# Minibinder substitutions against an Lcl C-terminal domain-containing protein

The starting design was an 81-residue minibinder that laid a four-stranded sheet against its target, an Lcl C-terminal domain-containing protein. All structures and outcomes here were computed, and none was measured in an assay.

Target sequence: MKQYVIIFLISTLSLMAKCSFNTSTFTAKEGEVIDTKSKLIWKRCSFGEEWQKGKGCVGEIKLIRRKEAEAYARSLGNGWRVPSVDELLSLVDERCKTPVINSALFGKLHDTGEGANYLTSSVYLEGDDVIPTLFYTIDFMNGVVDAHTKSYSGAVRLVR

Starting design: MTKREIIRIALEALKEARREKRERLLVAVKDDDGNYFVFRYINNDGRERYEFEFDSDDDHPYFSFEGSADEFEKLMEEALR

This is the structural model for those sequences.
Amino acid sequence: MKQYVIIFLISTLSLMAKCSFNTSTFTAKEGEVIDTKSKLIWKRCSFGEEWQKGKGCVGEIKLIRRKEAEAYARSLGNGWRVPSVDELLSLVDERCKTPVINSALFGKLHDTGEGANYLTSSVYLEGDDVIPTLFYTIDFMNGVVDAHTKSYSGAVRLVR
Amino acid sequence: MTKREIIRIALEALKEARREKRERLLVAVKDDDGNYFVFRYINNDGRERYEFEFDSDDDHPYFSFEGSADEFEKLMEEALR
Repeated sequence: MKQYVIIFLISTLSLMAKCSFNTSTFTAKEGEVIDTKSKLIWKRCSFGEEWQKGKGCVGEIKLIRRKEAEAYARSLGNGWRVPSVDELLSLVDERCKTPVINSALFGKLHDTGEGANYLTSSVYLEGDDVIPTLFYTIDFMNGVVDAHTKSYSGAVRLVR
Repeated sequence: MTKREIIRIALEALKEARREKRERLLVAVKDDDGNYFVFRYINNDGRERYEFEFDSDDDHPYFSFEGSADEFEKLMEEALR
């Protein structure tokens, strides 16, 4: 039995197209953004920030572990949760340059010098190999999908 | 499998990834106790970064280095002593 697996994360070259966030299906209401196509409702602010009418997302973005983010989401009720990688990717347009997320809708990012990595609930799967400590993350500075251990602290944007 | 062997696996994979001009590499290794050691290489427009993440329940040791592959290999060889 192999004691290890080597995983290559590959970025593909995108066609050169104009940056155009799809805003036609997004409706902002107070501290939430409604995606009318997917029926998802997003927090406008990242964990650690608070929505204040007239001021937007105020405060500092805090990095937390996925387990703590899930517990926090449960404490809010109303179906709030850490998004799957596919759900979070729906906010990305890699044709848009730094950042690849619409900051008018979702506010600022915190680039730690290692990117603005956001946690997902999606366990990393590679063919027949399951690596149970690895969960997908997305760097919203560039749209790169990566994988980090369960104990990694990252930024969080909740969805319901 | 020992930490020395894990580091050698990561360094060999790094050498191949750089030869193939890959921008990203992730190596996950399970030791004899069932713990995961994860090595990551990232090349962002010529800025090369090397990361180790060690999976534990209570404490999550994390090592990060930015620099040339020669400097990184030297650091790893020194850490093995």

Binder Arg24 and Arg40 formed salt bridges with target Asp146, while binder Glu53 hydrogen-bonded to target His148 and Thr149. Binder Tyr36 rested on the target loop around Pro132, and binder Tyr62 and Ser64 hydrogen-bonded to target Glu114. Each candidate was built from the baseline, the best design so far, and compared with it.

## Leu25Pro/Leu26Val/Tyr36His

With Leu25Pro/Leu26Val/Tyr36His, the binder was predicted to bind far worse. Binder Leu26 had rested against target Ala147, and binder Tyr36 against the target's Pro132 loop, but this candidate could not be placed reliably. Proline lacks a backbone hydrogen-bond donor and may have disrupted the first strand.

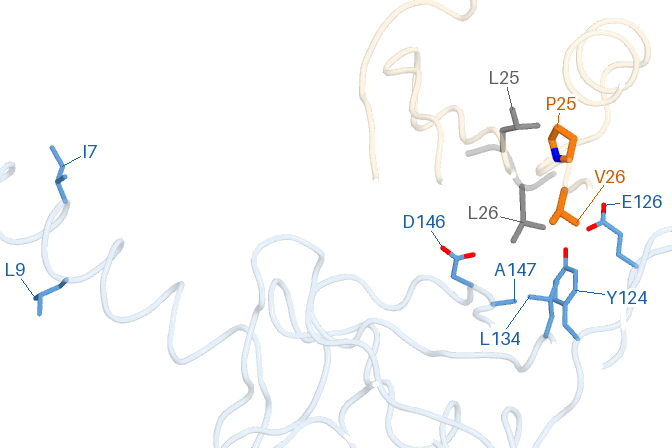
Leu26Val and Leu25Pro with target Ile7, Leu134 and Ala147, showing old side chains in gray, new ones in orange and target residues in blue. Throughout, dashed lines are the polar contacts of just the one model drawn; the description keeps to bonds found in a majority of the models.

## Asp57Pro/Glu66His

The Asp57Pro/Glu66His change helped predicted binding and became the baseline. On the binder's fourth strand, Glu66 had lacked a steady partner, whereas His66 packed against and hydrogen-bonded to target Glu114. Binder Pro57 only grazed target Lys150. Removing an acid near Glu114 plausibly helped, though neither substitution was tried alone.

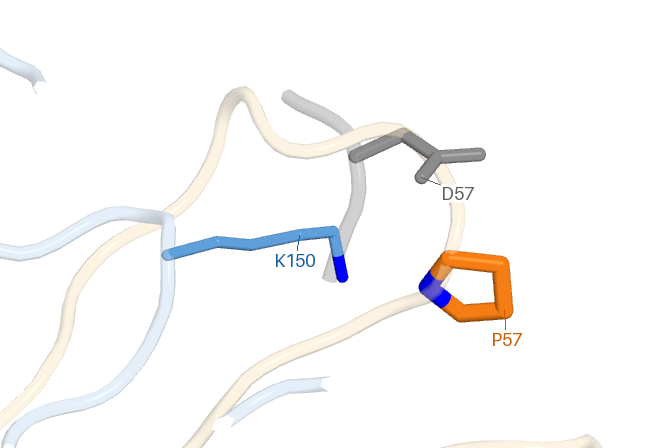
Asp57Pro with target Lys150, the old binder overlaid on the new pose.

## Tyr36Trp/Asp55Leu

Our model estimated that Tyr36Trp/Asp55Leu diminished binding. Binder Trp36 still lay on the target's Pro132 loop. Binder Leu55 kept its packing against target Thr149 but lost the aspartate's hydrogen bonds and its salt bridge to target Lys150, a likely cost on this polar surface.

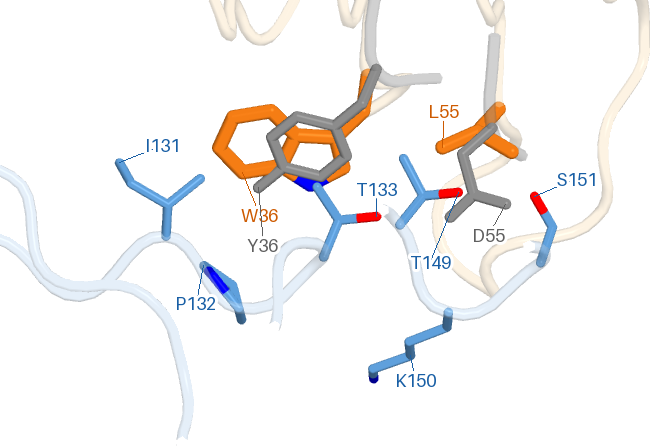
Asp55Leu and Tyr36Trp with target Pro132, Thr149 and Lys150.

## Arg24Phe/Leu26Lys/Ser56Trp

With Arg24Phe/Leu26Lys/Ser56Trp, binding was expected to be much weaker. No dependable pose emerged. Phenylalanine could not replace binder Arg24's salt bridge to target Asp146, and lysine put a charge where binder Leu26 had met target Leu134. Either could have contributed.

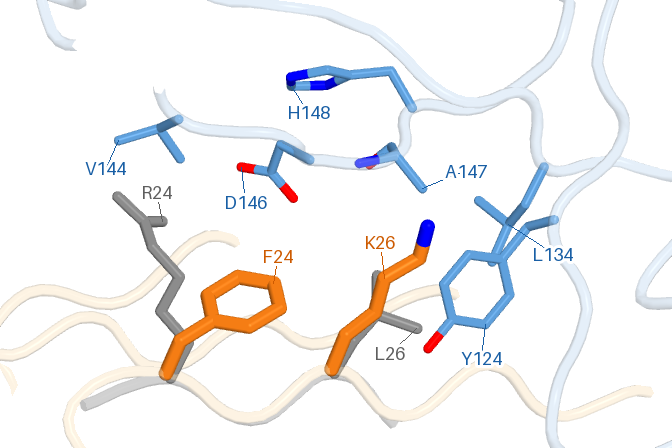
Leu26Lys and Arg24Phe overlaid on the earlier pose, with target Leu134 and Asp146.

## Val29Ala

The Val29Ala substitution greatly helped predicted binding and was carried forward. On the binder's first strand, Val29 had made no steady contact, while Ala29 touched target Tyr4. Beside it, binder Ala28 gained packing against target Pro132, and binder Lys30 gained hydrogen bonds to the backbone of target Asp128 and Val130. The smaller side chain probably let the strand settle against this loop.

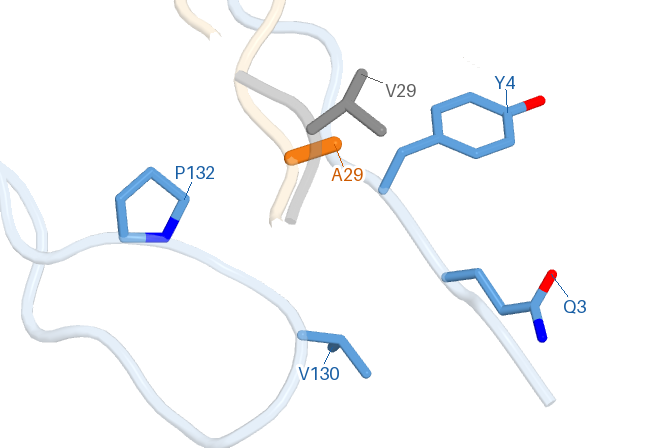
Val29Ala with target Tyr4, Val130 and Pro132, the old binder overlaid on the new pose.

## Ala28Leu

Our model estimated that Ala28Leu sharply diminished binding. Binder Ala28 had fitted against target Pro132, but leucine merely brushed target Ile131, and binder Lys30 lost its hydrogen bonds to the loop. The extra bulk apparently held strand and loop apart.

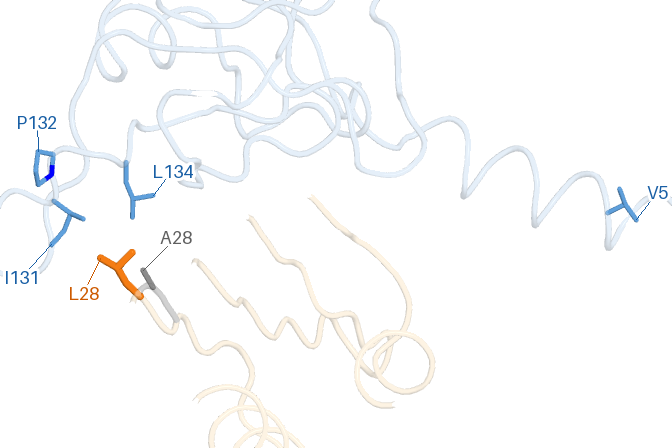
Ala28Leu with target Ile131 and Pro132.

## Lys30Thr/Pro57Val

With Lys30Thr/Pro57Val, the binder was predicted to bind worse. Binder Thr30 kept the backbone pairing with target Val130 but lost lysine's hydrogen bond to target Asp128 and its packing along Ile131 and Pro132. Binder position 57 stayed marginal, so the loss of lysine's reach seemed the likelier cause.

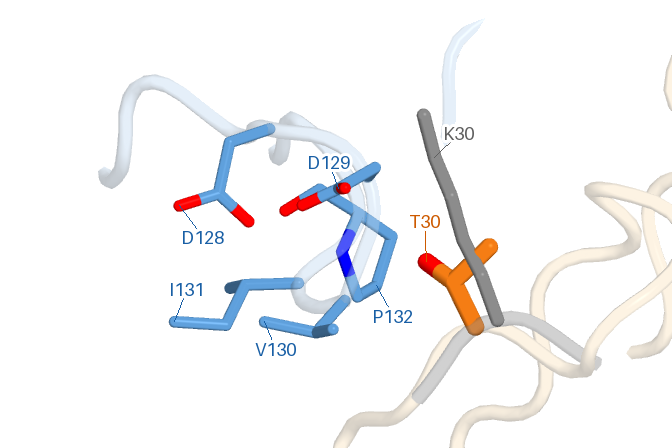
Lys30Thr with the target loop from Asp128 to Pro132.

## Arg40Tyr

The Arg40Tyr change severely hurt predicted binding. From the second strand, binder Arg40 had formed a salt bridge with target Asp146 and hydrogen bonds to target His148 and the Ala147 backbone. Tyrosine hardly engaged this patch and the pose shifted, suggesting a need for arginine's charge and hydrogen-bond donors.

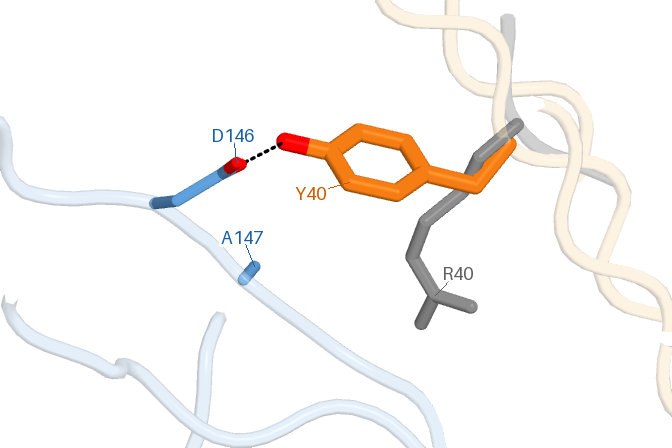
Arg40Tyr with target Asp146 and Ala147, the old binder overlaid on the new pose.

## Glu23Asp/Tyr36Thr/His66Ser

Our model estimated that Glu23Asp/Tyr36Thr/His66Ser boosted binding, and it became the baseline. Binder Thr36 kept the contact with target Pro132 while giving up tyrosine's packing against target Thr149 and Lys150. Binder Ser66 still hydrogen-bonded to target Glu114, and binder position 23 had no steady partner before or after. Smaller side chains may have eased the fit, but the contacts did not explain the gain.

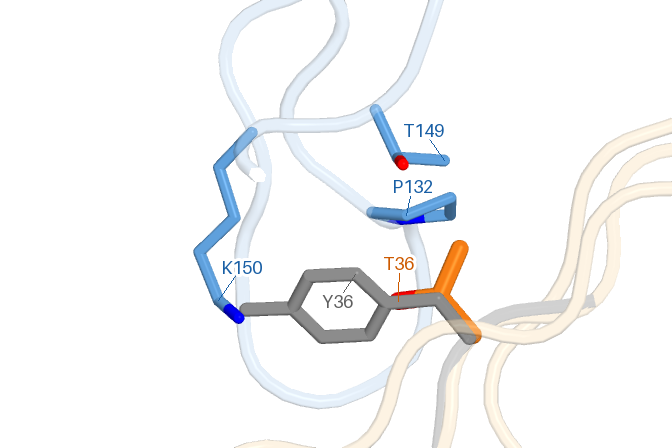
Tyr36Thr with target Pro132, Thr149 and Lys150.

## Ser66Asn

With Ser66Asn, the binder was expected to bind less well. Binder Asn66 preserved the hydrogen bond to target Glu114 and added packing against it, so the contacts left the decline unexplained.

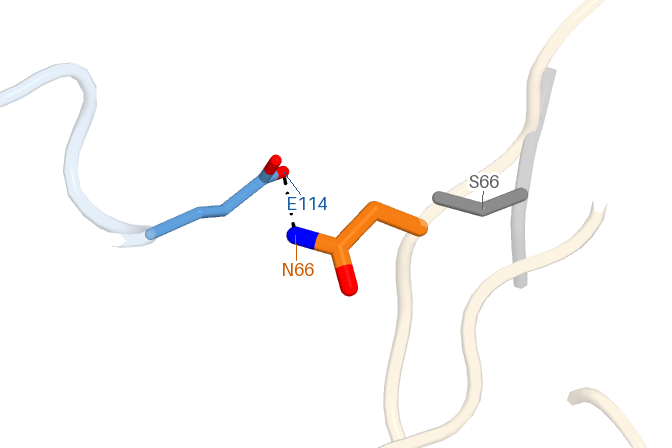
Ser66Asn with target Glu114.

## His60Asp/Pro61Glu/Glu71Asp

The His60Asp/Pro61Glu/Glu71Asp change was roughly neutral for predicted binding, and the baseline stood. Binder His60 had only skimmed target Arg65, and none of the new loop or helix residues made steady contact. Binder Asp59 gained a salt bridge to target Lys67 without evident benefit.

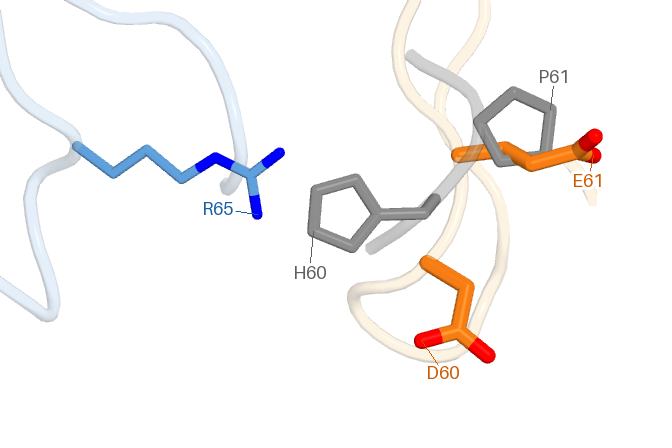
His60Asp and Pro61Glu with target Arg65.

## Ala29Leu/Thr36Val/Asp59Gly

Our model estimated that Ala29Leu/Thr36Val/Asp59Gly greatly diminished binding. The candidate's placement was uncertain. Glycine removed the binder carboxylate that had paired with target Lys150, and leucine restored bulk at binder position 29, where alanine had outperformed valine. Both were plausible causes, though valine replacing threonine beside target Pro132 could not be excluded.

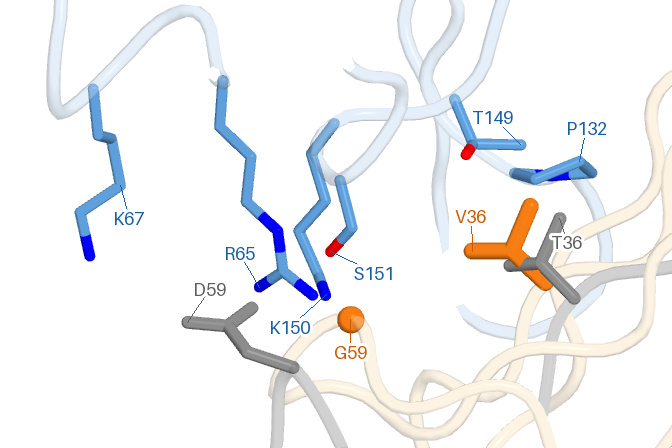
Asp59Gly and Thr36Val overlaid on the earlier pose, with target Arg65, Pro132 and Lys150.

## Arg24Trp/Glu53Gln

With Arg24Trp/Glu53Gln, the binder was predicted to bind far worse. Binder Trp24 hydrogen-bonded to target Asp146 but could not form arginine's salt bridge. Binder Gln53 bonded to target Ser151 instead of His148 and Thr149, the pose moved, and binder Asp55 lost contacts. Either missing charge may have mattered.

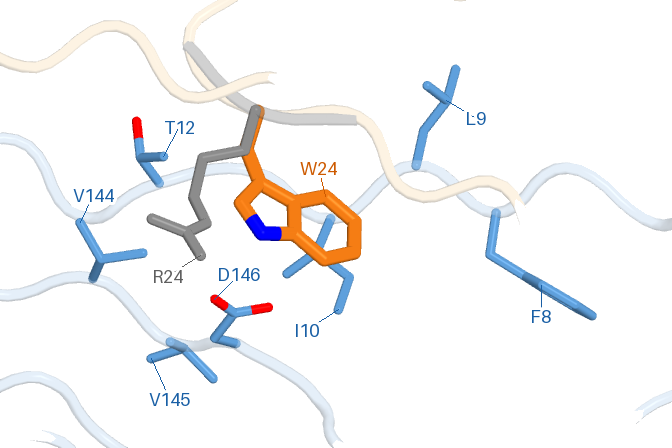
Arg24Trp with target Val144 and Asp146, the old binder overlaid on the new pose.

## Glu53Trp

The Glu53Trp substitution badly hurt predicted binding and left no reliable pose. From the third strand, binder Glu53 had hydrogen-bonded to target His148 and to both the side chain and backbone of Thr149. A bulky indole presumably could not stand in for that carboxylate.

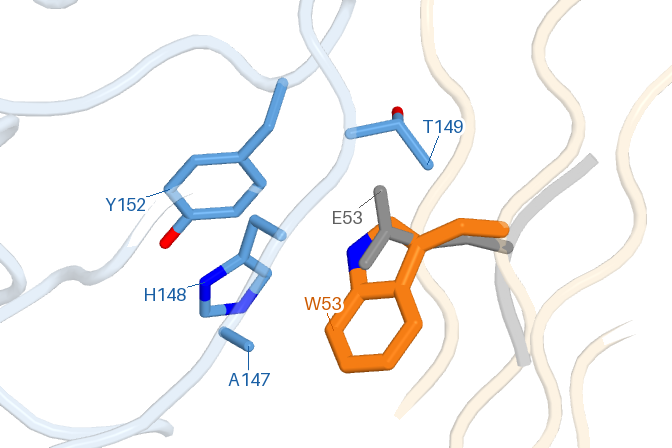
Glu53Trp with target His148 and Thr149.

## Arg24Tyr/Leu26Pro/Asp59Pro

Our model estimated that Arg24Tyr/Leu26Pro/Asp59Pro steeply diminished binding. No convincing complex formed. The binder lost the charges that had paired with target Asp146 and Lys150, and proline may also have distorted its first strand.

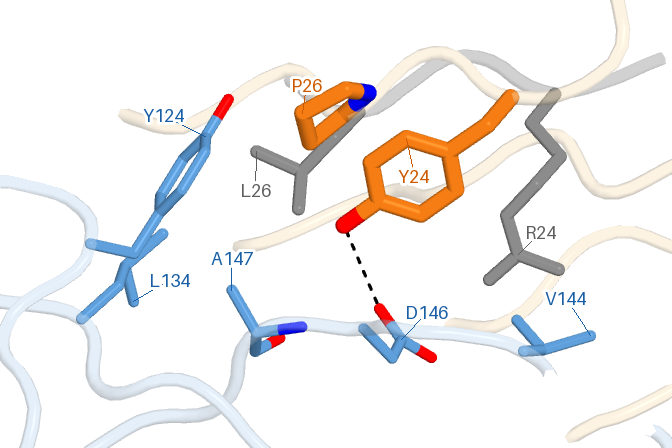
Arg24Tyr and Leu26Pro with target Leu134 and Asp146.

## Thr36Arg/Asp55Thr/Asp59Thr

With Thr36Arg/Asp55Thr/Asp59Thr, binding was expected to be far weaker. The pose was unresolved. Binder Asp55 and Asp59 had both formed salt bridges with target Lys150. Removing them while placing a long, positive arginine beside target Pro132 probably spoiled the match in charge and shape.

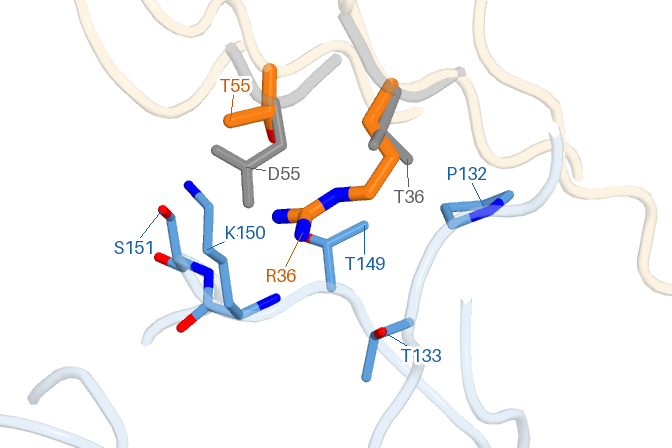
Asp55Thr and Thr36Arg overlaid on the earlier pose, with target Pro132 and Lys150.

## Glu23Asp/Val29Ala/Tyr36Thr/Asp57Pro/Glu66Ser

The best design overall carried these five substitutions relative to the start. It was predicted to bind far better than the starting design, with a confidently modelled interface.

Final design: MTKREIIRIALEALKEARREKRDRLLVAAKDDDGNTFVFRYINNDGRERYEFEFDSPDDHPYFSFSGSADEFEKLMEEALR

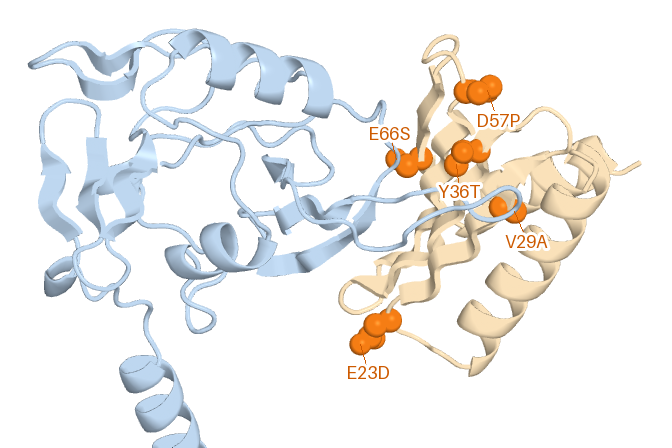
The final complex, with the target in pale blue, the binder in pale orange and side chains that differ from the start as orange spheres.

## What the target wants from a binder

The predictions favored a charge-matched polar interface. Binder arginines at 24 and 40 paired with target Asp146, a glutamate at 53 bonded to target His148 and Thr149, and aspartates at 55 and 59 met target Lys150.

Along the target's Asp128 to Pro132 loop, they favored a close fit, with small alanines at binder positions 28 and 29 and a long lysine at 30. Threonine at binder position 36 sufficed to contact target Pro132, and serine at binder position 66 was preferred to asparagine beside target Glu114.

The predictions argued against bulk at binder positions 28 and 29 and aromatic rings at 40 or 53. Prolines in the binder's first strand and loss of its other salt-bridging charges also looked unfavorable, although those were tried only alongside other substitutions.